Side-chain replacements in a nanobody against a Clostridium PilZ domain

The surface covered by the binder lay mainly on the β-strands of a PilZ domain protein from Clostridium and extended into the adjoining loops. All structures and binding outcomes described here were computed, not measured.

Target sequence: MLKNIYKKGQYIYITPEKRHGERASFNLDIHYPRINDESLYEKYKSNKALMKGINISSTGISLLSKVPVKLGDFISFSMRIGNYPSFWCLCEAKWINHMNEHYLVGCEFFSLTMEQINIIKDYVKKSIQIPISDG

Starting nanobody: QVQLQESGGGLVQPGGSLRLSCAASGRVSSLGLRSWFRQAPGKEREFVAVAIWATGSTFYADSVQGRFTVSRDDAKNTVYLQMNSLKPEDTAVYYCAIIRVTPYGASYDYWGQGTQVTVSS

Predicted complex (target, then binder):
């Protein structure tokens, strides 16, 4: 998805041009994420998931994390969607909200193949769609 | 809009149990995280537990993991927090919330008024 970039005089404006694809609730326990290609296993030796997928679209995933994440961090992990074979997924943290010891992280996918995009789209199409607003 | 009301707080001895309820009135988004937070005197509000509405999946703060359980009753539009093995450190006002998670961020616009939990001998 491409952003619109506008120039007005000497100023450059970036507007959100793309609409995110439809989102669906998603349940993925992530035990072995990497942040900026570094393993977290030695630091967080836990038998519990370090991150959990919350919702997903063809362009991104929202995560709930026990591990600190900074804006712009690259997060990679094994993605599993339904009965499809798992694949290694890479995303960039685009927004973060703190929940004291936990983090809500909005991520955009990076370098998905067309096949991977289609797997996600198929999942979203078959799932209960997520409305953006209450009411 | 959505209105949230907590109930079930009270005074309990260490080691005891309480069950909090959070009833929602109005239409609740399936995008929402049905969440519990708490705030002790002189401290910032802190995350306790969440249930992801659409999947029923749960996630807990480390300080309560194994002692607290979130559940829900969709027919009553109600989320529960079962608190077992309570400690004095659990003393706080407990709030329920709905957190909406969009591609652009999280909204924390729906909060209850809170219910006091006091754990003391």
């Amino acid at each position: 998805m491409l952003k619109n970039i506008y120039k007005k005089g000497q100023y450059i404006y970036i507007t959100p041009e793309k609409r995110h694809g439809e989102r669906a609730s998603f349940n993925l326990d992530i035990h072995y994420p990497r942040i900026n290609d570094e393993s977290l296993y030695e630091k967080y030796k836990s038998n519990k998931a370090l991150m959990k997928g919350i919702n997903i679209s063809s362009t991104g995933i929202s995560l709930l994390s026990k591990v600190p994440v900074k804006l712009g961090d690259f997060i990679s992990f094994s993605m599993r969607i339904g009965n499809y074979p798992s694949f290694w997924c890479l995303c960039e943290a685009k927004w973060i909200n703190h929940m004291n010891e936990h983090y809500l992280v909005g991520c955009e996918f990076f370098s998905l193949t067309m096949e991977q995009i289609n797997i996600i789209k198929d999942y979203v199409k078959k799932s209960i769609q997520i409305p953006i607003s209450d009411g | 809009q959505v209105q949230l009301q907590e109930s079930g707080g009270g005074l309990v001895q260490p080691g005891g149990s309480l069950r909090l309820s959070c009833a929602a009135s109005g239409r609740v988004s399936s995008l929402g995280l049905r969440s519990w937070f708490r705030q002790a005197p002189g401290k910032e509000r802190e995350f306790v537990a969440v249930a992801i509405w659409a999947t029923g999946s749960t996630f807990y703060a480390d300080s309560v993991q194994g002692r607290f359980t979130v559940s829900r009753d969709d027919a009553k539009n109600t989320v529960y927090l079962q608190m077992n093995s309570l400690k004095p450190e659990d003393t706080a006002v407990y709030y329920c919330a709905i957190i909406r998670v969009t591609p652009y961020g999280a909204s924390y616009d729906y909060w209850g008024q809170g219910t006091q939990v006091t754990v003391s001998s």

Residues are numbered sequentially along each chain, not by an antibody scheme. Each trial made several replacements in the template, the best nanobody so far, so none was tested alone. The starting design had no reliably modelled pose.

1. Against the target, the Thr102→Ile + Ala106→Tyr variant was predicted to perform worse than the template. Both replacements added hydrophobic bulk to CDR3, but the variant also lacked a dependable pose, so contacts could not explain the decline.

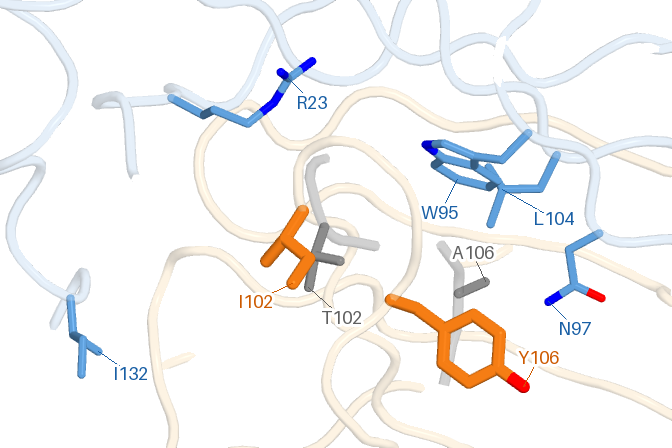
Thr102→Ile and Ala106→Tyr near target Arg23, Trp95 and Asn97, with old side chains in gray, new ones in orange and target residues in blue. Each close-up shows one of several predicted models, with close polar atoms joined by dashes; only those that persist from model to model count as bonds in the text.

2. With Leu33→Lys + Thr102→Val + Tyr110→Arg, the modelled interaction was undermined. CDR1 and CDR3 each gained a positive charge, and position 102 lost its hydroxyl. The pose remained uncertain, leaving the cause unknown.

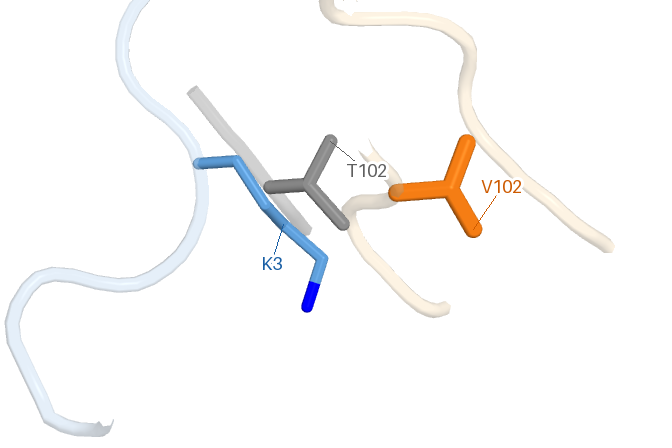
Thr102→Val beside target Lys3, with the old binder superposed on the new pose.

3. After Ser57→Ile + Thr102→Ser, the complex was expected to form less readily. CDR2 exchanged a small hydrogen-bonding residue for a branched hydrocarbon, while CDR3 lost a methyl group. Again no contacts could be trusted, and the starting design remained the template.

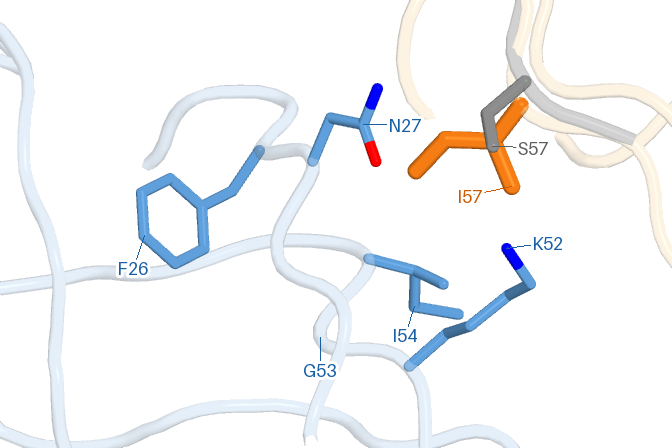
Ser57→Ile near target Phe26, Asn27 and Lys52, with the old binder superposed on the new pose.

4. Relative to the template, Ser29→Ile + Pro103→Ala strengthened the predicted association. A defined pose emerged, in which Ala103 of CDR3 lay against target His20 and hydrogen-bonded through its backbone to target Trp95. Ile29 of CDR1 made no consistent contact. Removing proline frees a backbone amide and relaxes a loop, which may have helped CDR3 settle. This variant became the template.

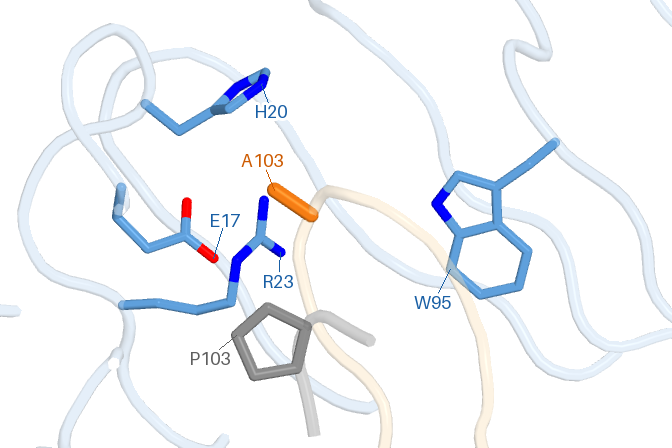
Pro103→Ala with target Glu17, His20, Arg23 and Trp95.

5. The Arg100→Thr + Ala103→Gly variant performed worse than the template in the prediction. The pose became uncertain, and with it the contacts of position 103 with target His20 and Trp95. Glycine may have left CDR3 too flexible, although Arg100, despite having no stable target contact, could have supported the loop.

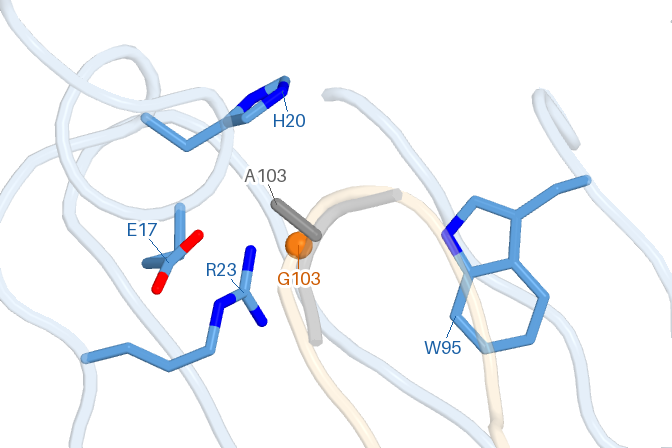
Ala103→Gly with target Glu17, His20, Arg23 and Trp95.

6. Following Trp53→Met + Ala54→Ile + Phe59→Trp, the nanobody was expected to bind far more tightly. In CDR2, Met53 gained a backbone hydrogen bond to target Ser25, and Ile54 packed against target Ser25 and Ile132, where alanine had only grazed the serine. Trp59 kept phenylalanine's contacts with target Lys52, Leu64, Lys66 and His102, added Met51 and Ser65, and hydrogen-bonded to His102. Its larger ring and indole NH plausibly suited this partly polar patch.

Elsewhere, binder Phe47 and Tyr108 gained hydrogen bonds to target Asn100 and Asn97, respectively, while binder Glu46 left Asn100. All three replacements were carried forward.

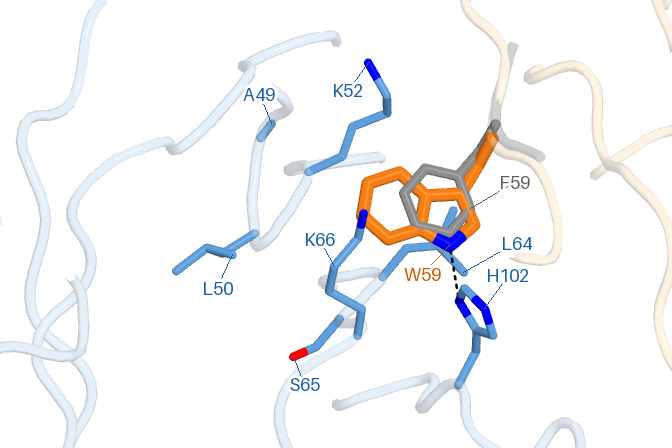
Phe59→Trp among target Lys52, Leu64, Ser65, Lys66 and His102.

7. The Thr102→Ile + Ser107→Trp variant was predicted to perform far worse than the template. Thr102 had only brushed target Arg23, Ser62 and Trp95, and Ser107 had no persistent contact, yet no reliable pose survived. The larger side chains may have crowded or reshaped CDR3.

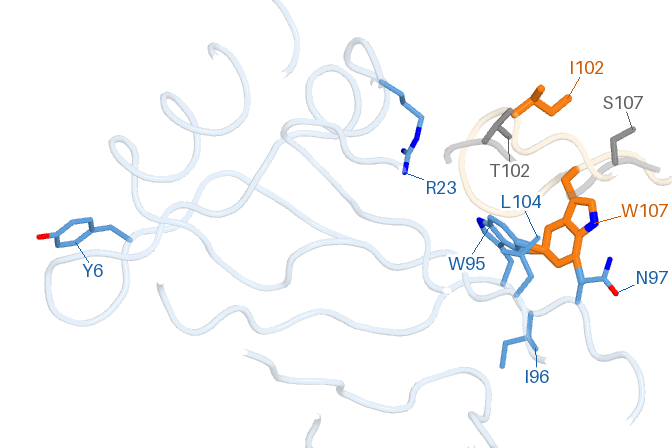
Thr102→Ile and Ser107→Trp near target Arg23, Trp95, Ile96 and Asn97.

8. With Arg100→Thr + Ala106→His + Tyr108→His, the computed interaction was severely undermined. In the template, Ala106 rested on target Trp95 and Asn97, and Tyr108 both packed against and hydrogen-bonded to Asn97. The variant could not be placed with confidence. Histidine may have been too large for position 106, although Arg100 was again removed.

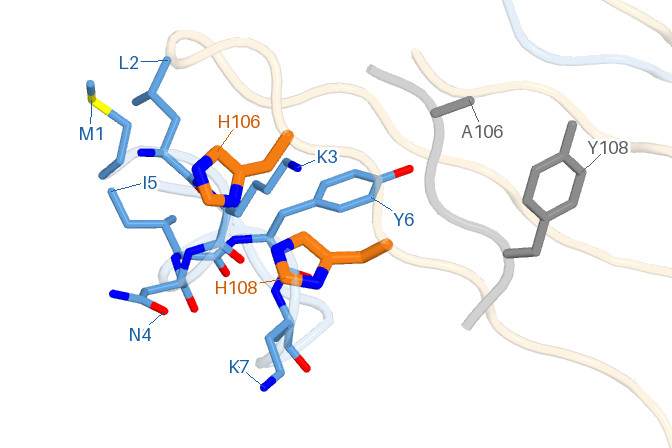
Ala106→His and Tyr108→His with target Met1 to Lys7, the variant superposed on the earlier design's pose.

9. After Leu31→Phe + Ile54→Ala + Trp59→Phe, the complex was expected to form far less readily. The binder shifted, and position 31 of CDR1 left target Arg23 and Ala24 for Pro131. Ala54 only skimmed target Ser25, while Phe59 lost target Met51, Ser65 and His102, including the hydrogen bond. New contacts with target Met99 and Leu104 evidently did not compensate. The result fitted a role for the larger CDR2 residues, without separating it from that of Leu31.

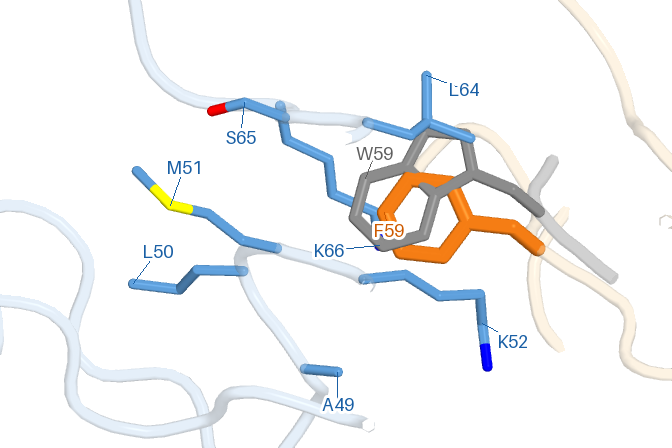
Trp59→Phe among target Met51, Lys52, Leu64, Ser65 and Lys66.

10. Relative to the template, Leu31→Ala + Gly105→Met greatly weakened the predicted association. In a displaced pose, Ala31 gave up target Arg23 and Ala24 for marginal contact with Ile130 and Pro131, and binder Tyr108 lost its hydrogen bond to target Asn97. Met105 touched target Trp95 as lightly as glycine had. With both a larger and a smaller residue leaving the site, leucine's shape appeared to matter.

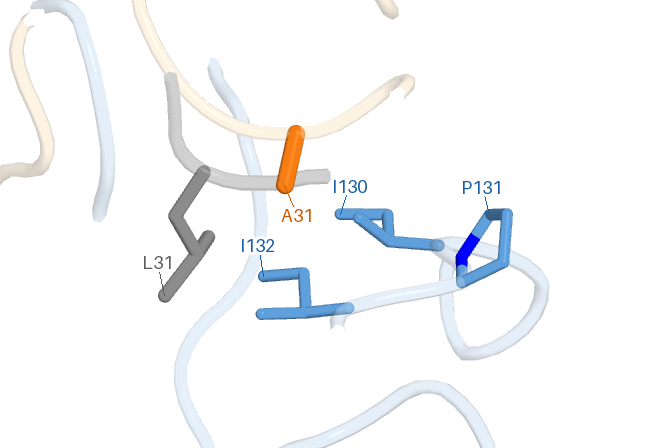
Leu31→Ala near target Ile130, Pro131 and Ile132, with the old binder superposed on the new pose.

11. The Ser30→Gly + Tyr104→Arg variant performed better than the template in the prediction. The contacts did not explain this. Gly30 lost serine's backbone hydrogen bond to target Ser25 and its packing on Ile132, and binder Val101 left target Ile54 and Leu104. Arg104 grazed target Glu17 and Trp95, where tyrosine had grazed Met1, Lys3 and Trp95. Attraction to Glu17 was possible, but no salt bridge was evident. This variant became the template.

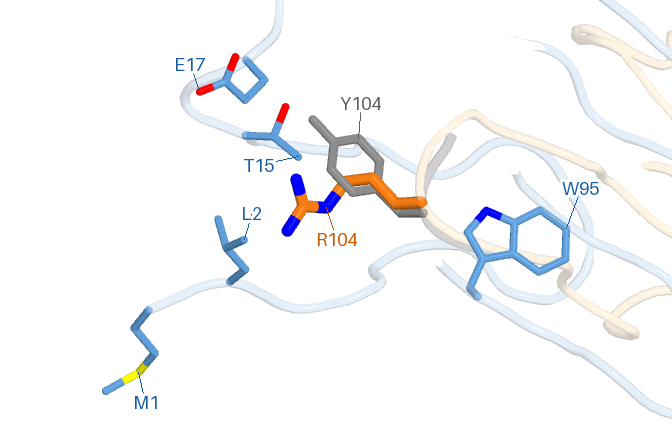
Tyr104→Arg near target Met1, Thr15, Glu17 and Trp95.

12. Following Ile29→Val + Ile52→Val, the nanobody was expected to bind about as tightly as the template, which was retained. Val29 lost a faint contact with target Ile132, and Val52 kept target Ile54 but no longer reached Lys52. As the pose moved, binder Ser57 lost its hydrogen bond to target Asn27 and binder Val101 regained target Ile54, changes that perhaps offset each other.

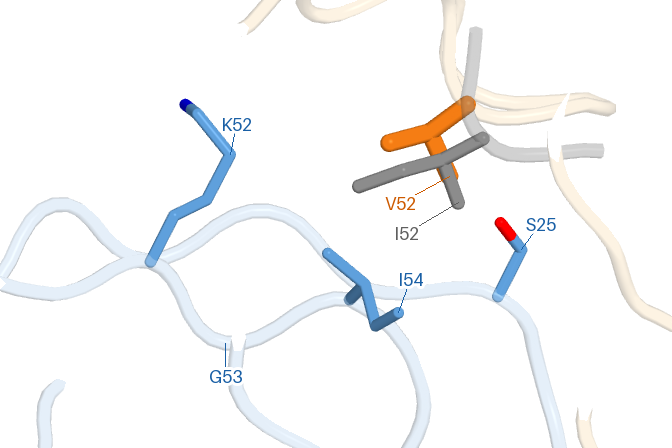
Ile52→Val with target Ser25, Lys52, Gly53 and Ile54.

13. The Arg27→Ser + Leu31→Glu variant was predicted to perform worse than the template. Neither residue at position 27 engaged the target consistently. Leu31 had nestled against target Arg23, Ala24, Ser25 and Asn55, whereas Glu31 lay against target Tyr13 in an altered pose, and binder Met53 lost its bond to target Ser25. Despite the arginine, this site seemed to prefer leucine's nonpolar shape to a complementary charge.

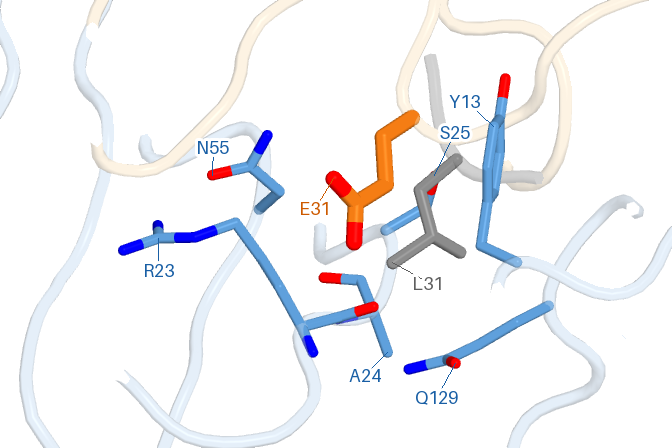
Leu31→Glu near target Tyr13, Arg23, Ala24, Ser25 and Asn55.

14. With Arg27→Ile + Trp59→Phe + Ser107→Asp, the modelled interaction was strongly undermined. No dependable pose remained. Only Trp59 had made lasting contacts, so losing its broad packing and its hydrogen bond to target His102 was the likeliest cause, although the altered charges may have contributed.

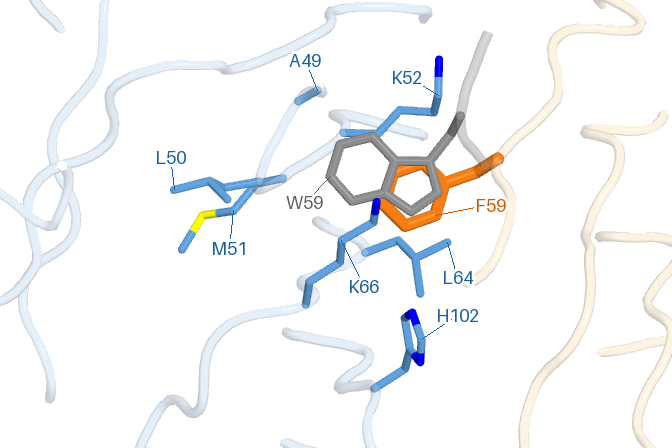
Trp59→Phe near target Met51, Lys52, Leu64, Lys66 and His102.

15. After Ala103→Ile + Gly105→Ser + Tyr108→His, the complex was expected to form less readily. Ile103 kept the backbone bond to target Trp95, Ser105 still brushed that residue, and His108 preserved the bond to target Asn97 while adding contact with Met99. The pose shifted, but these contacts offered no clear reason for the decline.

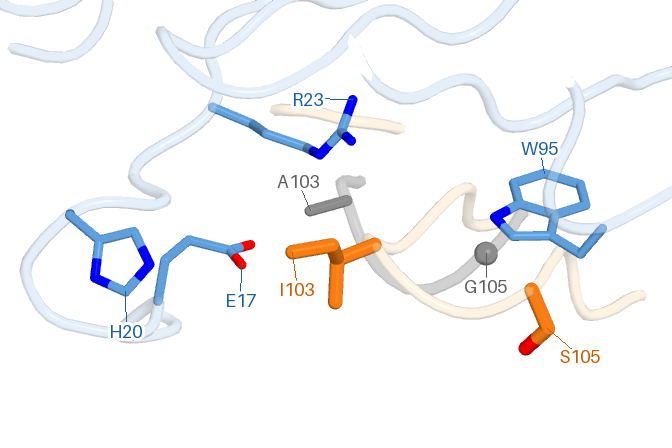
Ala103→Ile and Gly105→Ser with target Glu17, His20, Arg23 and Trp95.

The best design overall came from trial 11 and carried Ser29→Ile + Ser30→Gly + Trp53→Met + Ala54→Ile + Phe59→Trp + Pro103→Ala + Tyr104→Arg. It had a confidently modelled interface and was predicted to bind far better than the starting nanobody.

Final nanobody: QVQLQESGGGLVQPGGSLRLSCAASGRVIGLGLRSWFRQAPGKEREFVAVAIMITGSTWYADSVQGRFTVSRDDAKNTVYLQMNSLKPEDTAVYYCAIIRVTARGASYDYWGQGTQVTVSS

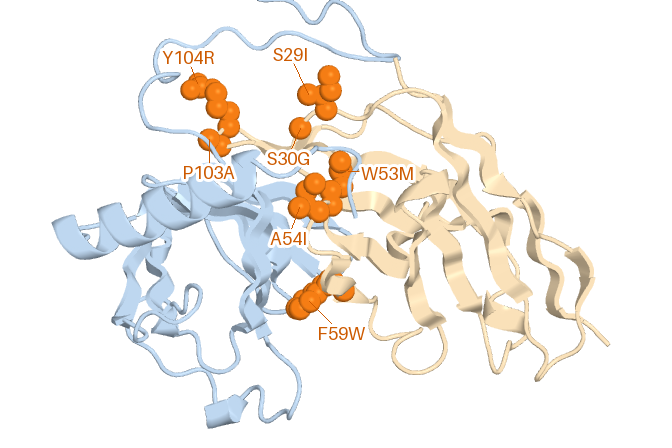
The final complex, with the target in pale blue, the binder in pale orange and side chains differing from the start as orange spheres.

The predictions favored tryptophan at binder position 59, covering target Met51, Lys52 and Leu64 to Lys66 and hydrogen-bonding to His102, with framework Phe47 alongside on target Met99, Asn100 and His102. They also favored medium-sized aliphatic residues, Leu31 and Ile54, around target Ser25. Binder Leu33 and Ile52 covered target Ile54, and valine was tolerated at position 52. Polar Ser57 bonded to target Asn27 and Lys52.

Backbone hydrogen bonds joined binder Met53, Val101 and Ala103 to target Ser25, Asn55 and Trp95, respectively. Near target Trp95, small residues at binder positions 103, 105 and 106 were preferred, with Tyr108 reaching target Asn97. Although no replacement was isolated, the predictions argued against phenylalanine at 59, alanine, phenylalanine or glutamate at 31, proline or glycine at 103, replacing Arg100 or Thr102, and adding bulk at 102, 103 or 105 to 107.